Tuning a nanobody against a Tateyamaria oxygenase

The surface this nanobody covers on its target, a 2OG-Fe(II) oxygenase from Tateyamaria, is mostly loops, with a little helix and strand. Charged side chains of both signs lie among aromatic rings.

The target sequence: MDHIIDLDRYPLHMPHSADWEALVAQCKAGLARDGLFNLPGFMQPTALADVLEHVHPRMETESFHHRRAHNIYFKDAVEGLAPDDPALKKVETANHTLCHDQMRGTALDHLYLWPEFATFLAAVMDKPQLFTMDDALAGLNVLEYRPGEALNWHFDRSIFTTTLLLQEASAGGHFEYVKDLRSEDDPNHAGIADLLEGRIAPTTLIQSAGTLNVFLGLNTAHRVSTVGPGTSRIVAVLSHYDSPGRAFTAEEQMGFFGRVA

The starting nanobody: QVQLVESGGGLVQSGDSLRLSCTASGRPFSELEMGWYRQAPGKRRELVADITIRGKATYADSVKGRFTISRDNTKDTVYLQMNSLKPEDTAVYYCNAITDIPPFEYWGKGTQVTVSS

Predicted structure:
């Protein structure tokens, strides 16, 4: 794992060591303060280059062109909103996706299946344990956002999301977010309308390739801004859950990835 | 496939009670947040109540105090207890489930509730 992850800066291999506990505490503080934390240079440059050598040709011939019209809620009706509320209007998100079965044997696959990675995330998230998905297509996914493509404003339905940036876009294609724009007790429809209508400015997160990002997407509104001309944005999503055996149904695989495995 | 099957609708008098049931299959029920929606003739579908995986319920203002949503994870079933029914509650009631990943929404076929004055 030392050839994949910068273990000198990020000693995930040494659970409960002083340095490991300090890193966990730092990450927890970032989550509390900012709704996210970033670990720059998390993936070794040589491992990152090898992953991109695997990914680039497969994006041309083997990726799924994912397109989905959705609103910020991923819901057709929301309590307290009229059916024609502007916040319920669907906007297209588009990317090109490689699935976990297309990433087998890569440094990303080794990271995703590395027990110390799940142990680290569990400690940061105050969970007794976290599990990878038990699905041939989901769990580890690589998403390319090409010029003109975006991930539009949304909330996740999972508490947190883990990403690793593989390639920076030349223009645009930045992670943008508003921390705690809603909560369990306050849907904050007015604040969400302000965001969608441009009356409040989001925070833009500038990340370098090889950066691990973990963010609280359930209540943090977020997007990837439209990618401009030039190089695409490529990001890995690594999904963990607090129960084992999470998987898509065959119809979910077809609807989300365009195939069944 | 996630599948949702409603039952318990019918014709009742104003002031009566009904209990709707919805049985889910195709995914572990513990992964589904459940809800009830309704659609009256000429109107759009609206939320009536929902219930999280952990059992926290949320209600539309028009039904607060009269309707109760609950879930039974041993029977893979969500319920809507509807008390003090009014003619305004007349609608097709739809069971809804959402998954966290993929972020999908599933619907039952609906069950008619008609409240005569």
């Amino acid at each position: 794992m030392d050839h994949i992850i910068d273990l000198d800066r990020y000693p995930l291999h040494m659970p409960h060591s002083a340095d490991w506990e300090a890193l966990v505490a730092q990450c927890k503080a970032g989550l509390a303060r900012d709704g996210l934390f970033n670990l720059p240079g998390f993936m070794q440059p040589t491992a990152l280059a090898d992953v991109l050598e695997h990914v680039h040709p497969r994006m041309e011939t083997e990726s799924f062109h994912h397109r989905r019209a959705h609103n910020i809620y991923f819901k057709d009706a929301v309590e307290g909103l009229a059916p024609d509320d502007p916040a319920l209007k669907k906007v297209e998100t588009a990317n090109h996706t490689l699935c976990h079965d297309q990433m087998r044997g890569t440094a990303l696959d080794h990271l995703y299946l590395w027990p110390e990675f799940a142990t680290f995330l569990a400690a940061v998230m105050d969970k007794p344990q976290l599990f990878t998905m038990d699905d041939a297509l989901a769990g580890l996914n690589v998403l390319e956002y090409r010029p003109g493509e975006a991930l539009n404003w949304h909330f996740d339905r999972s508490i947190f999301t883990t990403t690793l940036l593989l390639q920076e876009a030349s223009a645009g294609g930045h992670f943008e977010y508003v921390k705690d724009l809603r909560s369990e007790d306050d849907p904050n429809h007015a604040g969400i309308a302000d965001l969608l209508e441009g009356r409040i400015a989001p925070t833009t997160l500038i990340q370098s390739a090889g950066t691990l990002n973990v963010f609280l997407g359930l209540n943090t509104a977020h997007r990837v801004s439209t990618v401009g001309p030039g190089t695409s944005r490529i990001v890995a999503v690594l999904s963990h859950y607090d129960s084992p055996g999470r998987a898509f149904t065959a119809e979910e695989q077809m609807g989300f990835f365009g195939r069944v495995a | 496939q996630v599948q949702l099957v409603e039952s318990g609708g019918g014709l009742v008098q104003s002031g009566d009670s009904l209990r709707l049931s919805c049985t889910a299959s195709g995914r572990p029920f513990s992964e589904l947040e459940m809800g009830w929606y309704r659609q009256a003739p000429g109107k759009r579908r609206e939320l009536v109540a929902d219930i999280t995986i952990r059992g926290k319920a949320t209600y539309a203002d028009s039904v607060k105090g009269r309707f109760t949503i609950s879930r039974d994870n041993t029977k893979d079933t969500v319920y809507l207890q509807m008390n003090s029914l009014k003619p305004e509650d007349t609608a097709v009631y739809y069971c809804n489930a959402i998954t966290d990943i993929p972020p999908f929404e599933y619907w039952g076929k609906g069950t008619q509730v008609t409240v005569s004055s």

Structures and outcomes here all come from computer prediction, and none has been measured. Numbering runs sequentially along each chain, with no antibody scheme. Each step mutates the best design so far and is compared with it. Mutated positions belong to the binder, and the residues they touch belong to the target.

Problem: The first step changes E to G at position 31 in CDR1 and F to N at position 104 in CDR3. E31 forms a salt bridge with R246, while F104 lies against R68, E252 and F256. Does this sacrifice predicted binding strength?

Solution: Yes, a great deal, and no reliable complex emerges. Losing either the charge pair or the broad aromatic face could be responsible.

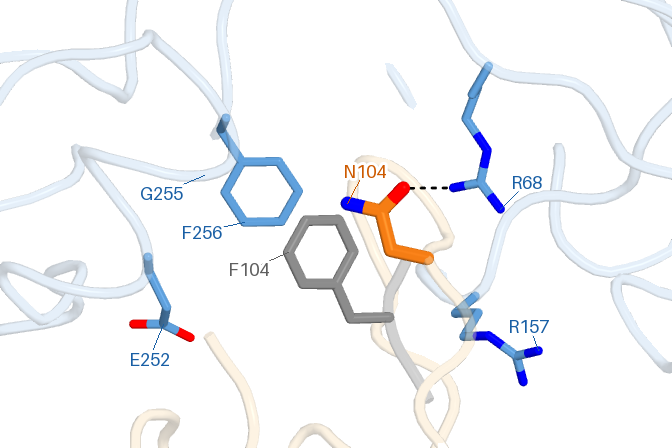
F to N at position 104 near the target's R68, E252 and F256, with the old side chain gray, the new one orange and target residues blue. These views use one predicted model apiece and draw its polar contacts as dashes; the discussion ignores those that don't recur across predictions.

Problem: Take I to F at position 98, T to S at position 99 and F to N at position 104. I98 rests on R157, T99 hydrogen-bonds to it through the backbone, and F104 covers F256. True or false: predicted binding stays about the same?

Solution: False; it is far worse, and the binder's placement is uncertain. Asparagine at 104 recurs, which suggests a missing ring matters, though it is not tested alone.

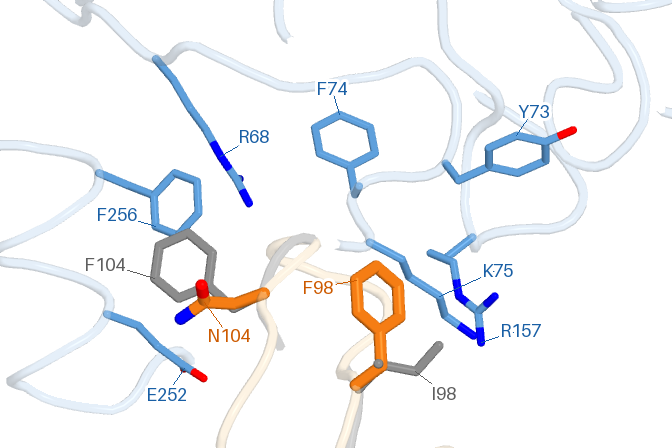
F to N at position 104 and I to F at position 98, with the target's K75, R157 and F256.

Problem: Next come G to A at position 26, R to L at position 27 and Y to F at position 106. G26 grazes T249, R27 makes a salt bridge with E252, and Y106 hydrogen-bonds to E252. Is the variant predicted to bind less or more avidly?

Solution: Much less avidly, with no dependable binding geometry. The target's E252 loses both a positive charge and a hydroxyl partner, a plausible cause.

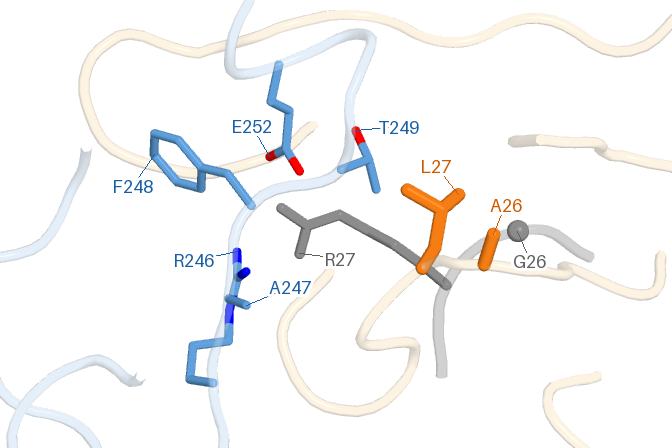
R to L at position 27 and G to A at position 26, with the target's A247, T249 and E252.

Problem: Consider R to K at position 27 and P to M at position 102. R27 pairs with E252 but sits near the like-charged R246, and P102 contacts F248, E252 and F256. What is your best estimate: does binding strengthen, weaken or hold?

Solution: It strengthens, by this prediction, and both mutations carry forward. K27 keeps the salt bridge and touches T249, with no close approach to R246. M102 settles against F248 and F256, and the binder's E33 gains a salt bridge with R157. Less repulsion or a flexible hydrophobic chain between the rings may explain the gain.

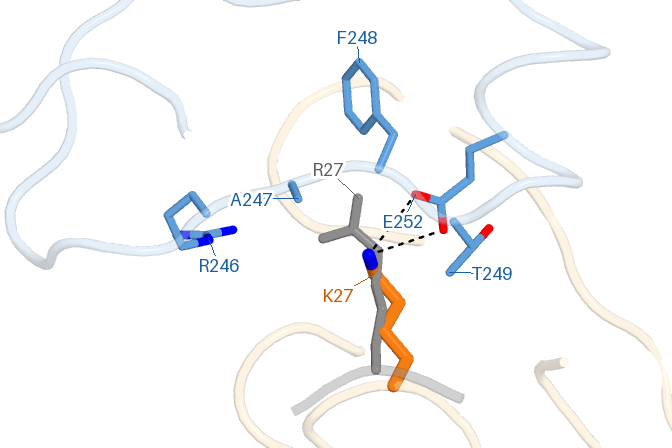
R to K at position 27, with the target's R246, T249 and E252.

Problem: Now try K to F at position 27 and, in CDR2, D to N at position 50. They remove salt bridges with E252 and K75, respectively. Is predicted strength sacrificed?

Solution: Yes, heavily, and the model cannot place the binder with confidence. Either charged target residue may be poorly served by a neutral neighbor.

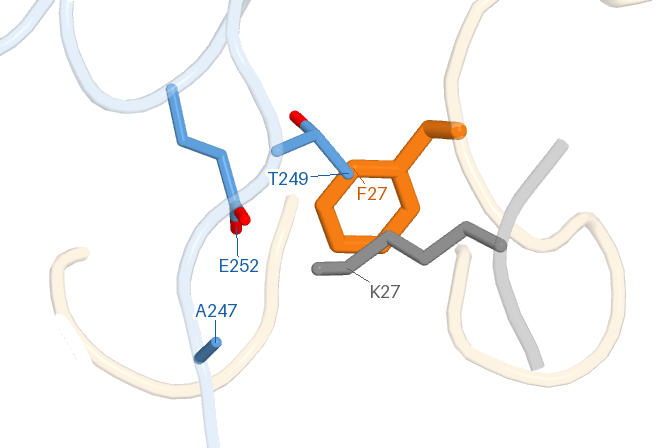
K to F at position 27, with the target's A247, T249 and E252.

Problem: This step makes E to Q at position 33, I to W at position 101 and F to R at position 104. E33 pairs with R157, I101 nestles against Y241, R246 and F248, and F104 meets E251, E252 and F256. The claim is that computed binding is about equal. True or false?

Solution: False; it is much weaker, with no trustworthy complex. Tryptophan may be too bulky for its spot, and the lost salt bridge and ring at 104 are equally suspect.

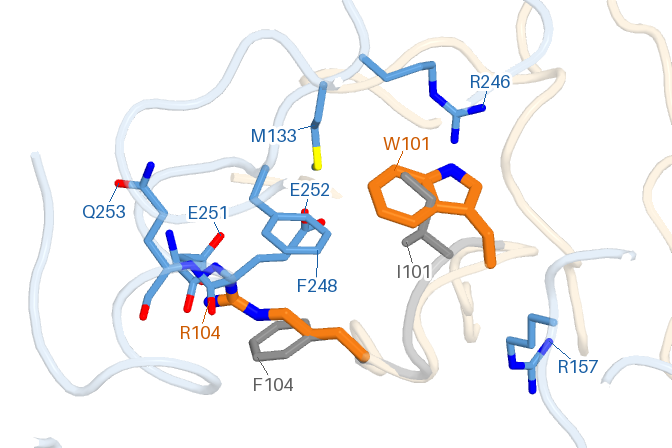
I to W at position 101 and F to R at position 104, laid onto the earlier design's pose near the target's M133, F248 and E252.

Problem: Suppose we make Y to N at position 59 and D to E at position 100. The backbone of Y59 hydrogen-bonds to E79, and D100 pairs with R246. Would you expect less or more avid binding?

Solution: Less avid, in the prediction. E100 keeps the salt bridge and leans on R157, but N59 only brushes E79, and the binder's R54 loses its salt bridge with E184. These CDR2 losses may outweigh the added contact in this setting.

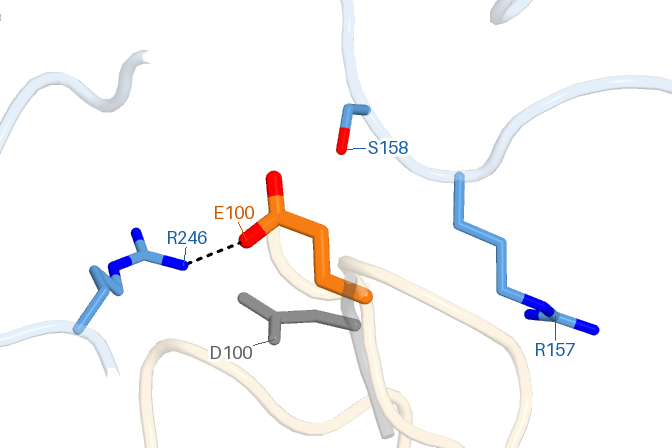
D to E at position 100, with the target's R157, S158 and R246.

Problem: Here the mutations are F to L at position 29 and M to W at position 102. F29 has no lasting target contact, while M102 lies on F248 and F256. Do you estimate that binding strengthens, weakens or holds?

Solution: It weakens sharply, by this estimate. L29 still makes no steady contact. W102 keeps F256 but leaves F248 for H66, R68 and F74, suggesting that its large ring cannot fit where proline and methionine do.

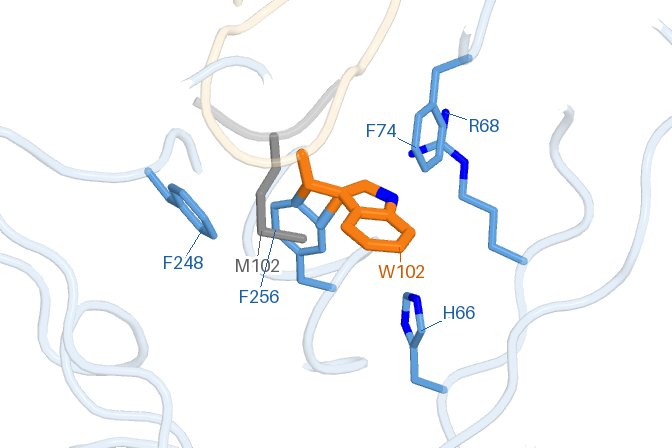
M to W at position 102, with the target's H66, R68, F74, F248 and F256.

Problem: Take E to D at position 31 and P to Q at position 103. E31 pairs with R246. P103 sits against F74 and R157, with its backbone hydrogen-bonded to R68. Does this cost predicted strength?

Solution: Yes, a lot, and the binding arrangement is unresolved. Aspartate may be too short to reach R246, or glutamine too long for the space beside F74.

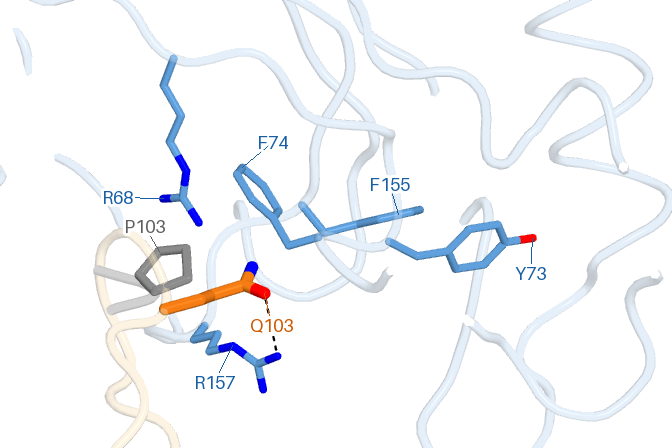
P to Q at position 103, with the target's R68, F74 and R157.

Problem: Next are G to R at position 26, E to M at position 33 and Y to F at position 106. G26 skims T249, E33 pairs with R157, and Y106 hydrogen-bonds to T249 and E252. True or false: the modelled affinity barely moves?

Solution: False; it drops steeply, leaving no convincing complex. Removing the acid at 33 or the hydroxyl at 106 again accompanies a loss, though the bulky arginine could also contribute.

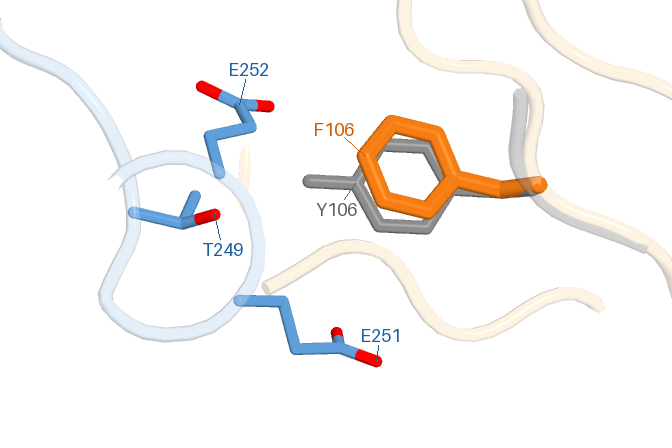
Y to F at position 106, laid onto the earlier design's pose beside the target's T249, E251 and E252.

Problem: Consider E to N at position 31 and D to K at position 100. Both original acids form salt bridges with R246. Is predicted binding less or more avid?

Solution: Far less avid, and the binder finds no reliable position. The target's R246 loses both partners and would probably repel the new lysine.

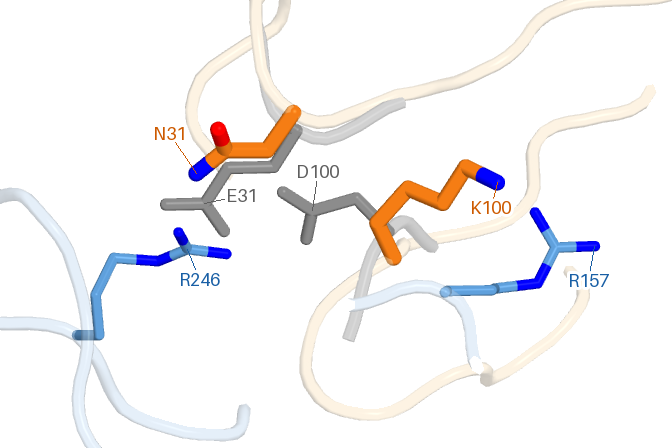
D to K at position 100 and E to N at position 31, laid onto the earlier design's pose near the target's R157 and R246.

Problem: This step combines Y to N at position 59, P to S at position 103 and F to Y at position 104. Y59 bonds to E79, P103 contacts R68, F74 and R157, and F104 lies on E251, E252 and F256. By your estimate, is binding strengthened, weakened or preserved?

Solution: Greatly strengthened, the prediction says, and all three carry forward. S103 retains the R68 and F74 contacts and adds a hydrogen bond to R157. Y104 preserves the ring's packing, N59 hardly reaches E79, and the backbone of the binder's M102 now bonds to R68. A small polar residue beside a retained ring may seat CDR3 better, but no mutation can be credited alone.

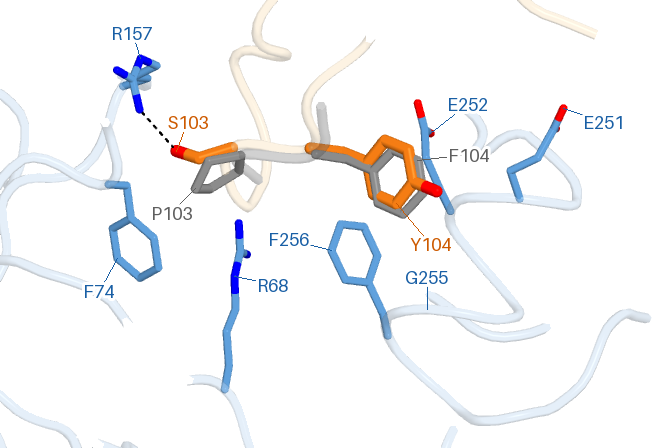
F to Y at position 104 and P to S at position 103, with the target's R68, F74, R157, E251 and F256.

Problem: Now try K to R at position 27, R to L at position 54 and I to Y at position 98. K27 bonds to E252 and the backbone of A247, R54 touches L218, and I98 rests on K75 and R157. Is predicted strength given up?

Solution: Yes, by a wide margin, with no credible placement. The starting design accommodates arginine at 27, so crowding at 98 or the lost charge at 54 seems likelier to blame.

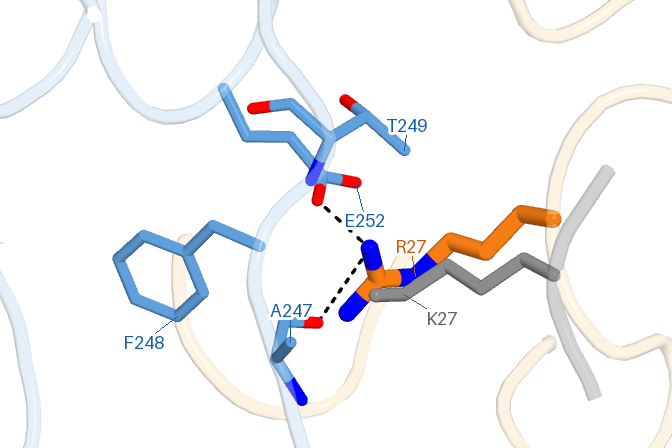
K to R at position 27, with the target's A247, T249 and E252.

Problem: Take F to L at position 29 and D to E at position 100. F29 makes no steady target contact, and D100 pairs with R246. True or false: the variant and the best design so far are predicted to bind about equally?

Solution: False; the variant is predicted to bind better, and both mutations stay. E100 keeps R246 and hydrogen-bonds to S158, while the binder's R54 gains contact with I159 and the backbone of R157. Contacts reveal no role for L29. Both mutations appeared earlier in poorer variants, so glutamate's extra reach may help only in the right surroundings, perhaps alongside the binder's S103 and Y104.

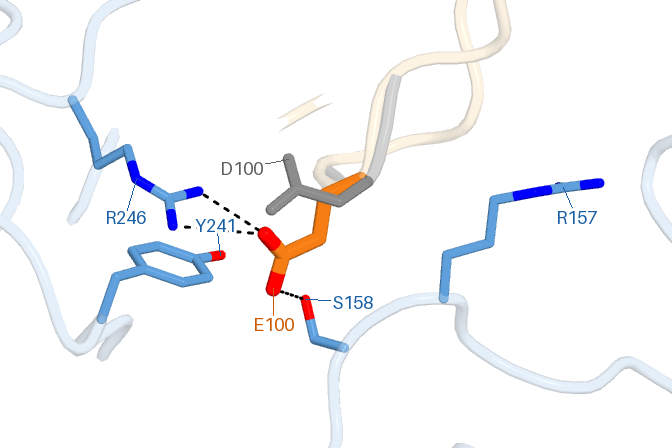
D to E at position 100, with the target's R157, S158 and R246.

That variant is the best overall, with a confidently modelled interface and far better predicted binding than the start. It carries K27, L29, N59, E100, M102, S103 and Y104.

The final sequence: QVQLVESGGGLVQSGDSLRLSCTASGKPLSELEMGWYRQAPGKRRELVADITIRGKATNADSVKGRFTISRDNTKDTVYLQMNSLKPEDTAVYYCNAITEIMSYEYWGKGTQVTVSS

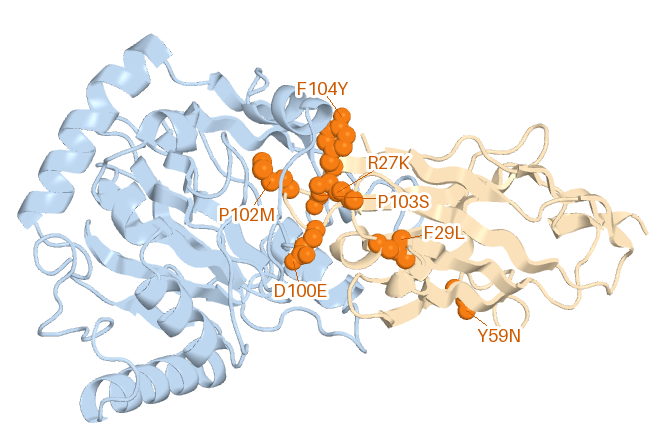
The whole final complex, with the target pale blue, the binder pale orange and side chains that differ from the start as orange spheres.

So what does this target want? The predictions favor a snug CDR3 ringed by complementary charges. Isoleucine at binder position 101 meets the target's M133, Y241 and F248, and methionine at 102 lies on F248 and F256. A small serine at 103 bonds to R157, while tyrosine at 104 covers F256 and, in the final design, hydrogen-bonds to E251.

Around that core, the predictions favor acids at 31 and 100 for the target's R246, and at 33 and 50 for its R157 and K75. Its E252 is served by lysine at 27 and the tyrosine hydroxyl at 106. They disfavor neutralizing or reversing these charges, adding bulky rings at 98, 101 or 102, and losing the ring at 104. Because the mutations always come in groups, these preferences remain inferences about each position.